# Designing a minibinder against a Bacillota phosphoribosyltransferase domain

A helical leucine stands out at this site, ringed by hydrophobic side chains from the starting binder. The target is a phosphoribosyltransferase domain-containing protein from Bacillota, and the binder has 64 residues.

Target sequence: MKCGKPLREEEREYCADCARHELAFDQGRSLYLHTALVQRAIYQFKFHNKRYYAEIFAREMASRYGKWIRRWEIEEIVPVPLHPSRKRTRGFNQAELLAKALGELSGIPVEPKAVRRIRKTKYQKQLDDAGRRQNLKGAFSVVPGWKPKRCILVVDDIYTTGNTIHRTAEALKKAGVQKVYFLTISIGQGL

Starting binder: DKFKKILRELKKKGILSEDVVKRLEEFFSSNGKSPDAIFILKLLFRDAKRQGISFNEAVEKFLQ

In silico complex, binder last:
């Protein structure tokens, strides 16, 4: 099942509305519903340089979802890539910090740079505007030389529409990955 | 409710003031007494340690 609705407060599953869009990931879990309280904590993580929050969130992921990580037979953990414009303003990737912390706790290798967001050149943007709107928000690709594993765990901070995780999973599967799973701190929309 | 029980113990021990406990309960009442609230207390405890301030002060700052 690609998505499930939240069943209990301590478990959050991605909901079933994903089926309408043929999503590339196979299954995922989120620690928390994206309440105002949780949003405030994630904001501190993102914008007030509380990088140690990554270890705390990863410890909760390992505690709650360690059995799922083993069942999924995860071979490598990959963070959702940061948009290039946000890298300029923030200087770090929260998903990367989460992935590294979870990898240390679970004993699973992490590839922080496996997937990146590609900025289109001015020329490429002009070609896309000639009647197609594909990849208007930038494209996701696997970096050259990365060798696909069979089962990958994608990590991000917030699941909203699922677009970013979908695009990450799509790029991974195009490169030969068979199963893509995800974990996030919180989930909103589609509950 | 585990969250309320934790808050009562922290108040009893003088770790959190009555005002802070009341504000925490009000802040979380709209969301129920969920594991999210207990997790946030864990974060704030680490914030207090990192900043060299009391837990009560860290919670006050978070609630602002």
């Amino acid at each position: 099942m690609k998505c499930g609705k939240p069943l209990r407060e301590e478990e959050r599953e991605y909901c079933a509305d994903c089926a309408r869009h043929e999503l590339a990931f196979d299954q995922g879990r989120s620690l928390y519903l994206h309440t105002a309280l949780v949003q405030r904590a994630i904001y501190q993580f993102k914008f007030h340089n509380k990088r140690y929050y990554a270890e705390i969130f990863a410890r909760e992921m390992a505690s709650r979802y360690g059995k799922w990580i083993r069942r999924w037979e995860i071979e490598e953990i990959v963070p959702v890539p940061l948009h290039p414009s946000r890298k300029r303003t923030r200087g770090f990737n929260q998903a990367e910090l989460l992935a590294k912390a979870l990898g240390e706790l679970s004993g699973i290798p992490v590839e922080p740079k496996a997937v990146r967001r590609i900025r289109k050149t001015k020329y490429q943007k002009q070609l896309d505007d000639a009647g197609r709107r594909q990849n208007l928000k930038g494209a996701f690709s696997v970096v050259p030389g990365w060798k696909p594993k069979r089962c990958i765990l994608v990590v991000d901070d917030i699941y909203t529409t699922g677009n970013t995780i979908h695009r990450t999973a799509e790029a991974l599967k195009k490169a030969g990955v068979q199963k893509v799973y995800f974990l996030t701190i919180s989930i909103g929309q589609g509950l | 409710d585990k969250f309320k029980k934790i808050l009562r113990e922290l108040k009893k021990k003088g770790i959190l003031s009555e005002d802070v406990v009341k504000r925490l309960e009000e802040f979380f009442s709209s969301n129920g007494k969920s594991p999210d609230a207990i997790f946030i207390l864990k974060l704030l405890f680490r914030d207090a340690k990192r900043q060299g301030i009391s837990f009560n002060e860290a919670v006050e700052k978070f609630l602002q």

The leucine is target L37, met by binder F27, F28, I40 and F62. Binder helix 3 also runs past target Y32, I56 and F57 toward K50, Y52 and Y53. All structures and binding changes here come from computational prediction, not measurement. Each design is compared with the parent, the best design so far.

## 1. N31S

N31S is predicted to preserve affinity. In this binder loop, asparagine grazes target T35, while serine rests against A36. A few contacts fade elsewhere, including binder K42's salt bridge to target E60, and the parent stays.

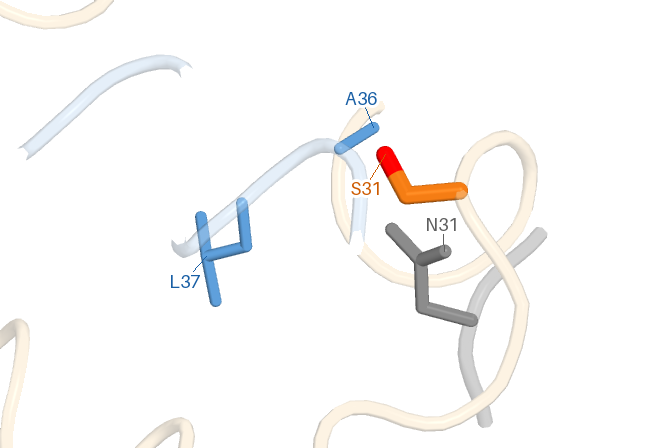
N31S near target A36 and L37, with the old side chain gray, the new one orange and target residues blue. Here and below, any dashes link polar atoms that lie close in one sampled model; the text goes by what most predictions agree on, which may be fewer bonds.

## 2. F28Y/S34Y/A37M

F28Y/S34Y/A37M is expected to bind about as tightly as the parent, which is kept. Before substitution, binder F28 leans on target L37, binder A37 skims it, and S34 has no stable partner. The new complex is too uncertain to show where the larger side chains go.

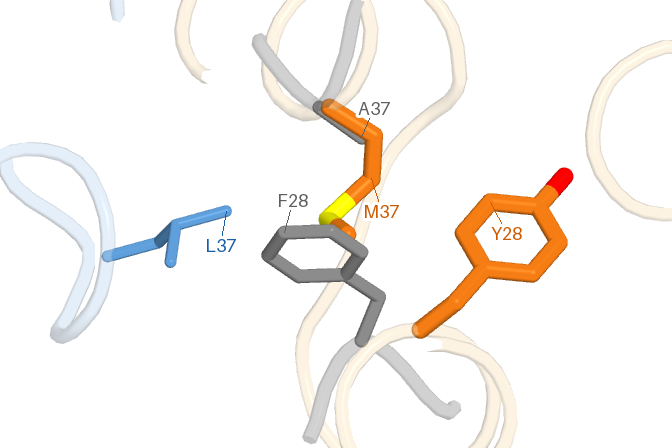
A37M and F28Y beside target L37.

## 3. R50V

For R50V, the predicted consequence is a gain in binding. Arginine and valine both lie against target Y52 from helix 3. A compact hydrophobic group may suit that ring, but the unchanged contact does not explain the gain. This design becomes the parent.

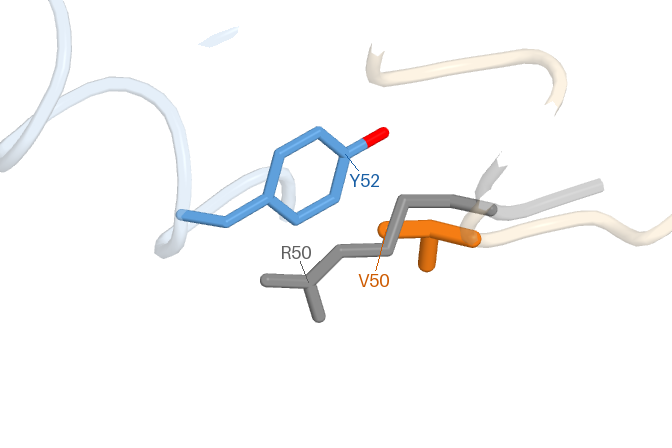
R50V beside target Y52.

## 4. D47W/V50I/F62E

D47W/V50I/F62E is predicted to reduce affinity sharply, and its pose is unreliable. Tryptophan cannot reproduce binder D47's salt bridge to target K50, and glutamate puts a charge where F62 covered target L37. Either could hurt, and V50I cannot be judged separately.

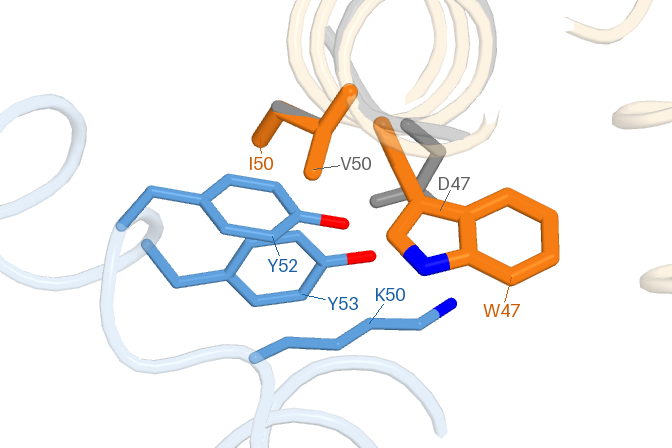
D47W and V50I laid onto the parent's pose, with target K50, Y52 and Y53.

## 5. R46N/D47V/L63Q

R46N/D47V/L63Q gives a looser binder in the prediction, again without a dependable pose. It removes the charges that pair binder R46 with target E55 and binder D47 with target K50, a plausible cost. Binder L63 had only brushed target R40.

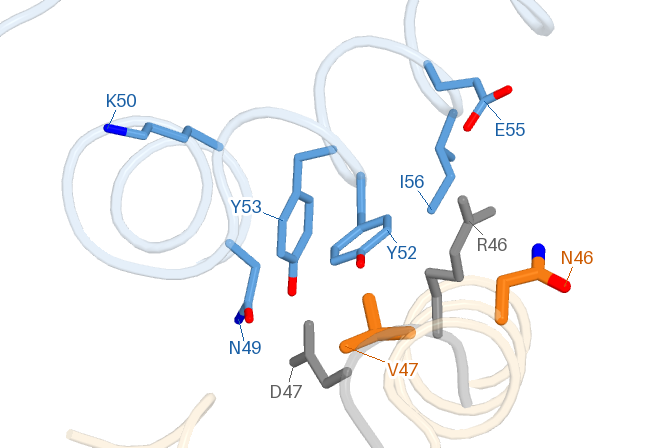
D47V and R46N with target N49, K50, Y52, Y53, E55 and I56.

## 6. F27L/N31S/V50R

F27L/N31S/V50R brings a computed gain and becomes the parent. Leucine in helix 2 keeps phenylalanine's contacts with target L37 and R40 and adds A36. Binder F3 now reaches target L37, and F62 reaches A41, suggesting a closer fit. S31 makes only light contacts, and the restored R50 still meets target Y52. No single substitution can take the credit.

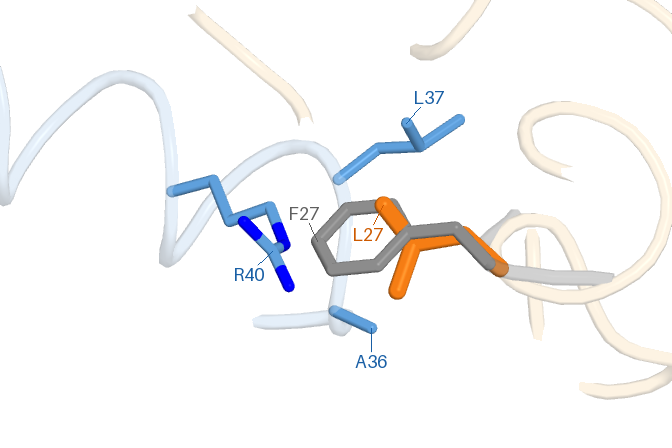
F27L with target A36, L37 and R40, the old binder laid onto the new pose.

## 7. L27E/F62V/L63A

L27E/F62V/L63A is predicted to weaken binding greatly. No trustworthy pose emerges, but the substitutions put a charge beside target L37 and remove the ring that spanned L37, R40, A41 and Q44. Binder L63 bonded to target R40 through its backbone, which alanine could in principle still do.

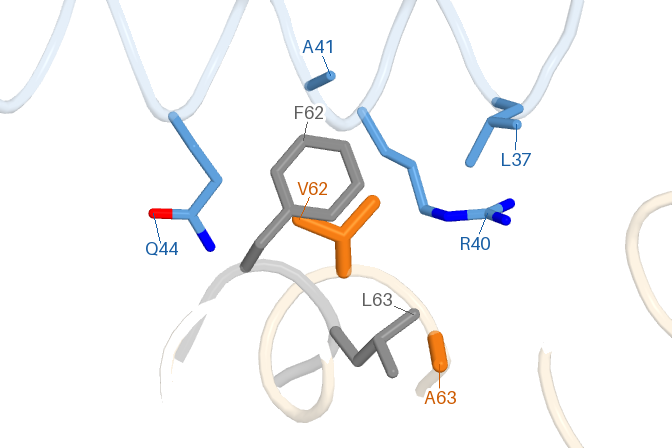
F62V and L63A with target L37, R40, A41 and Q44.

## 8. F3A/L24A/K61F

With F3A/L24A/K61F, modelled binding is much looser. Neither alanine holds the contact with target L37 that binder F3 and, faintly, L24 provided. F61 settles against target Q44 and H48, where lysine only grazed Q44, but this apparently cannot offset the thinner cover around L37.

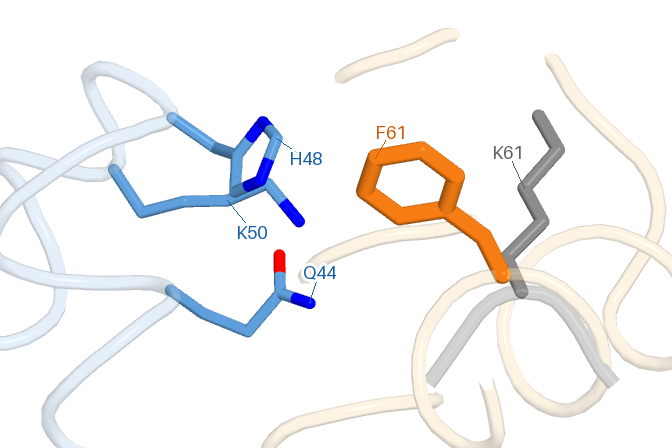
K61F with target Q44, H48 and K50.

## 9. D47Q

The predicted effect of D47Q is a loss. Aspartate forms a salt bridge with target K50 and hydrogen bonds with Y52 and Y53. Glutamine still bonds to both tyrosines, to Y52 through backbone, but has no charge to offer K50. Polarity alone seems insufficient.

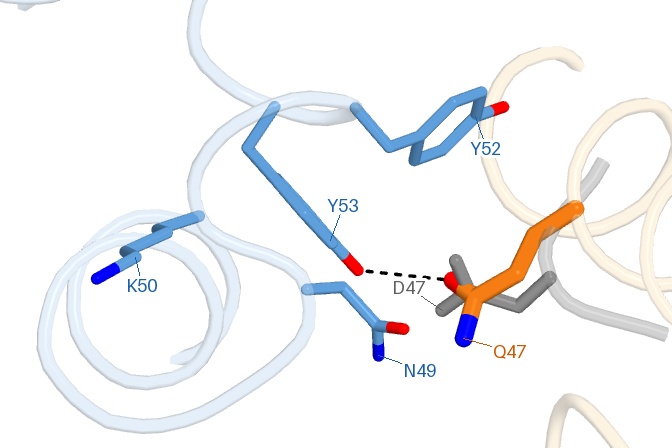
D47Q with target N49, K50, Y52 and Y53.

## 10. L43I

L43I is predicted to lower affinity steeply. Isoleucine keeps leucine's contacts with target Y53 and I56 and adds F57, so the local contacts do not explain the drop. Branching next to the backbone may shift helix 3, and binder F3 does lose target L37.

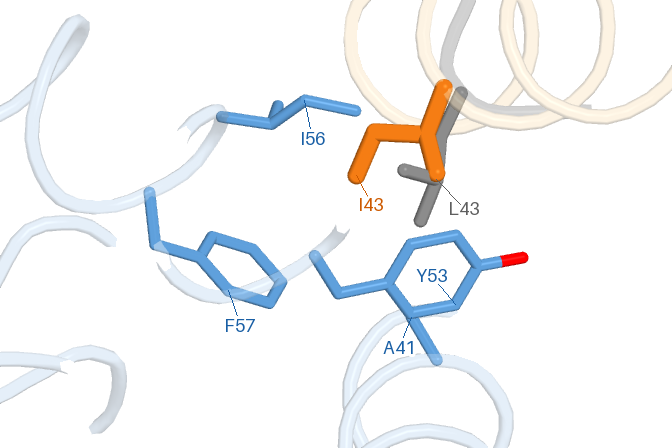
L43I with target A41, Y53, I56 and F57.

## 11. F62Y

F62Y is expected to bind far more loosely. Tyrosine in helix 4 hydrogen-bonds to the backbone of target L37 and A41, but gives up phenylalanine's close fit against L37 and Q44. Binder F3 also loses L37. The hydroxyl probably disturbs the hydrophobic cluster more than its bonds repay.

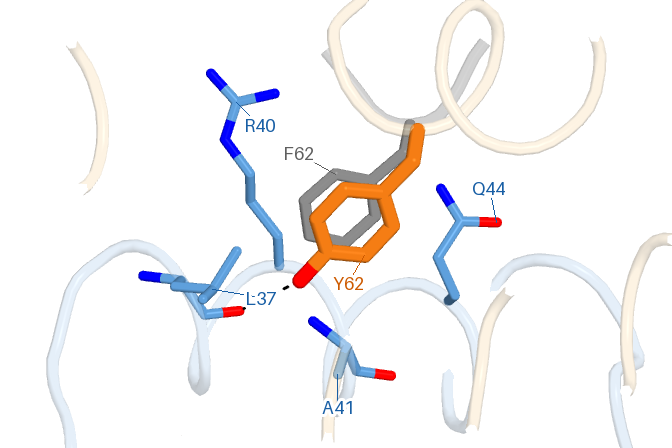
F62Y with target L37, R40, A41 and Q44.

## 12. D47I

D47I causes a large loss in predicted binding. Isoleucine touches target Y52 but forms neither the K50 salt bridge nor the hydrogen bonds to the tyrosines. Hydrophobic contact appears a poor replacement for that network.

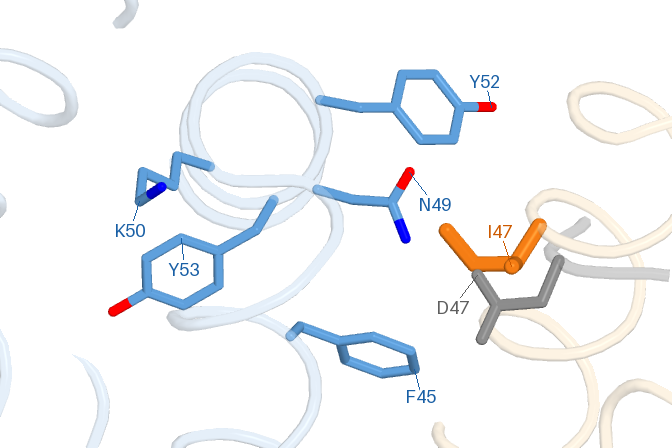
D47I with target F45, N49, K50, Y52 and Y53.

## 13. K2R/G32P/D47F

K2R/G32P/D47F is predicted to reduce affinity severely, with no reliable placement of the binder. In the parent, K2 has no lasting target contact and G32 merely skims target T35. Given the single substitutions at binder position 47, losing the aspartate is the likeliest cause.

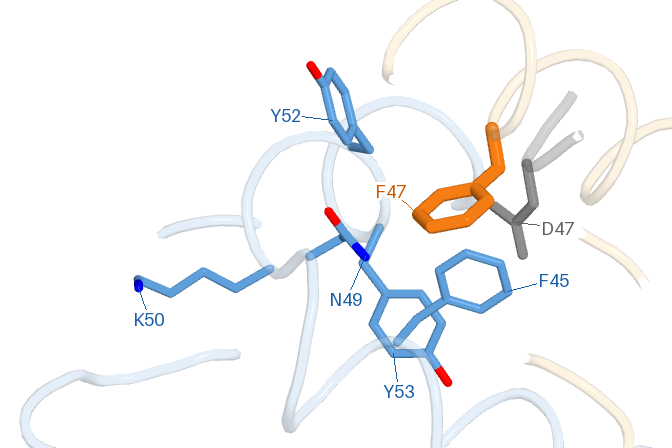
D47F with target F45, N49, K50, Y52 and Y53.

## 14. K33R/A37V/F39H

K33R/A37V/F39H is modelled as a much looser binder. Binder R33 meets target L33 more lightly than lysine did, while binder V37 presses closer to target L37. H39 keeps target Y32 but loses I56, F57 and E60. Binder D47's salt bridge also disappears, so the cause is hard to isolate.

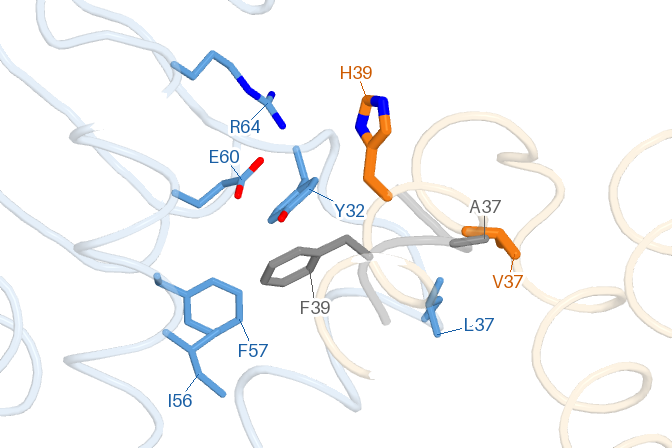
F39H and A37V with target Y32, L37, I56, F57, E60 and R64.

## 15. D47L

For D47L, the prediction is a loss. Leucine lies against target N49 and Y52 and makes a backbone hydrogen bond with Y52, while binder R50 finds target E55. Like glutamine and isoleucine, however, it cannot pair with target K50, which may be their shared weakness.

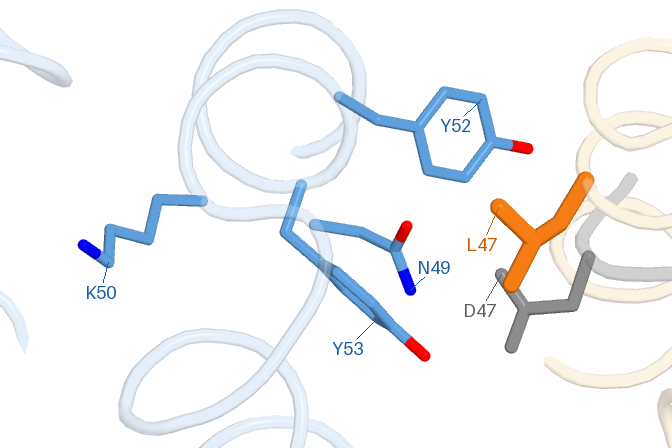
D47L with target N49, K50, Y52 and Y53.

## 16. K33N

K33N is predicted to enhance affinity and becomes the parent. Both side chains touch target L33 from the binder's loop. Elsewhere, binder I40 gains target V38 and R46 slips from target I56. Removing a positive charge in the vicinity of target R8 and R12 may help, though the contacts do not establish this.

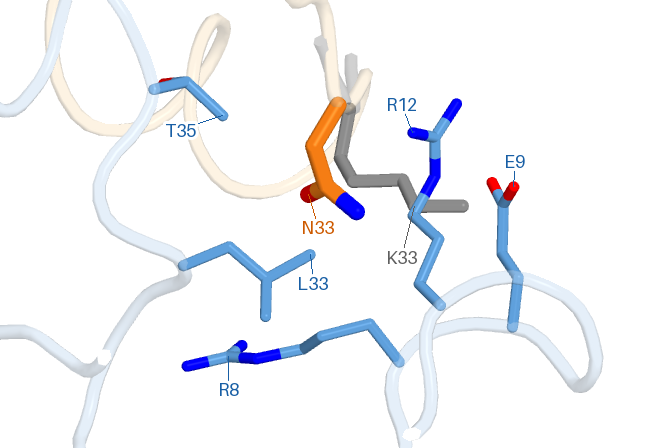
K33N with target R8, E9, R12, L33 and T35.

## 17. F39H

F39H is expected to bind about as well as the parent, which stays. Histidine again keeps only target Y32, so the contacts with I56, F57 and E60 seem dispensable here. The loss in design 14 may therefore reflect its other substitutions or its different parent.

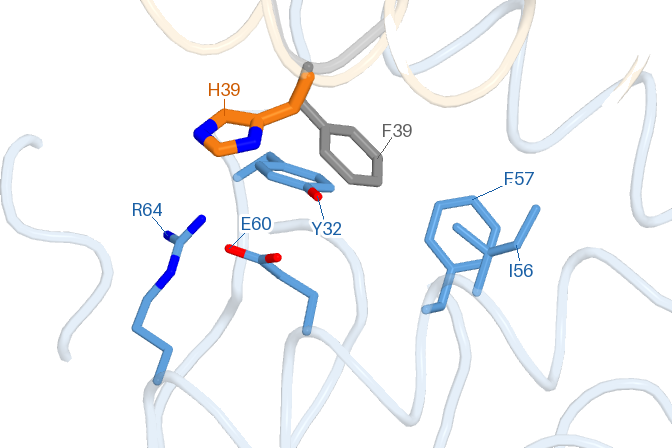
F39H with target Y32, I56, F57, E60 and R64.

## 18. G32P/F39H/R46E

G32P/F39H/R46E yields a computed gain and is carried forward. Binder R46 only grazed target I56, whereas glutamate rests on it and forms a salt bridge with target R59. Binder R50 now pairs with target E55, and L43 reaches F57. P32 has no stable target contact, and H39 keeps just Y32. Since F39H alone changes little, the new charge pairs or a stiffer loop are plausible causes.

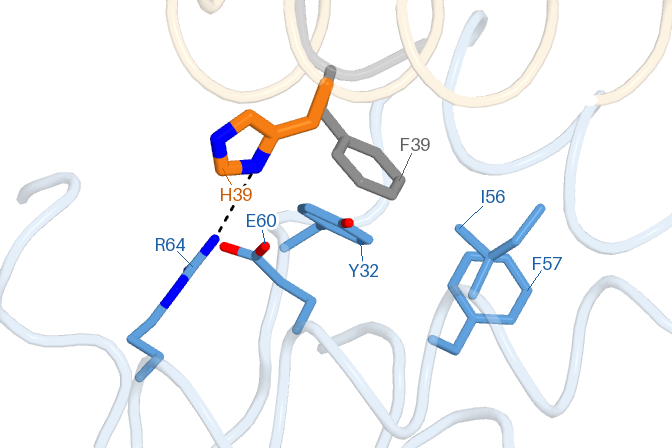
F39H with target Y32, I56, F57, E60 and R64.

## What the target wants

Design 18 is the best overall, carrying F27L/N31S/G32P/K33N/F39H/R46E. It is predicted to bind far better than the start, with a confidently modelled interface.

Final binder: DKFKKILRELKKKGILSEDVVKRLEELFSSSPNSPDAIHILKLLFEDAKRQGISFNEAVEKFLQ

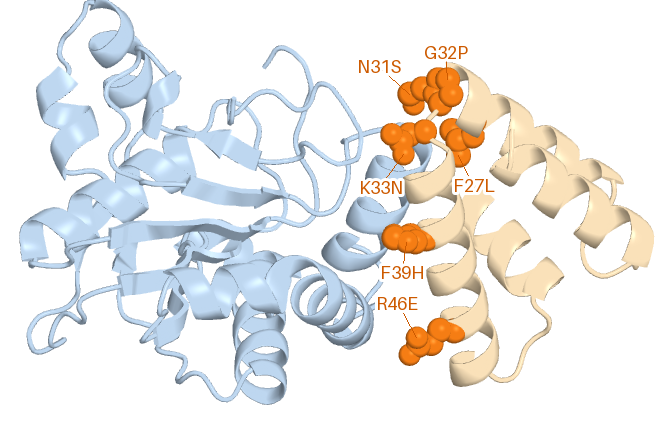
The final complex, with the target pale blue, the binder pale orange and side chains that differ from the start as orange spheres.

The predictions favor a hydrophobic enclosure around target L37, built from binder F3, L27, F28, I40 and F62. Position 62 prefers phenylalanine even to tyrosine, and designs that shrink these side chains to alanine or valine, or give them a charge, fare poorly. Against target Y53, I56 and F57, binder position 43 favors leucine over isoleucine.

The polar anchor is binder D47, joining target K50, Y52 and Y53, and every design that replaces it is predicted to bind less well. Nearby, the best model pairs binder E46 with target R59 and binder R50 with target E55, although valine also serves at 50. Position 39 can accept histidine or phenylalanine against target Y32, and loop position 33 favors asparagine over lysine. Above all, the predictions argue against trading the aspartate's salt bridge or the close fit around L37 for extra contacts elsewhere.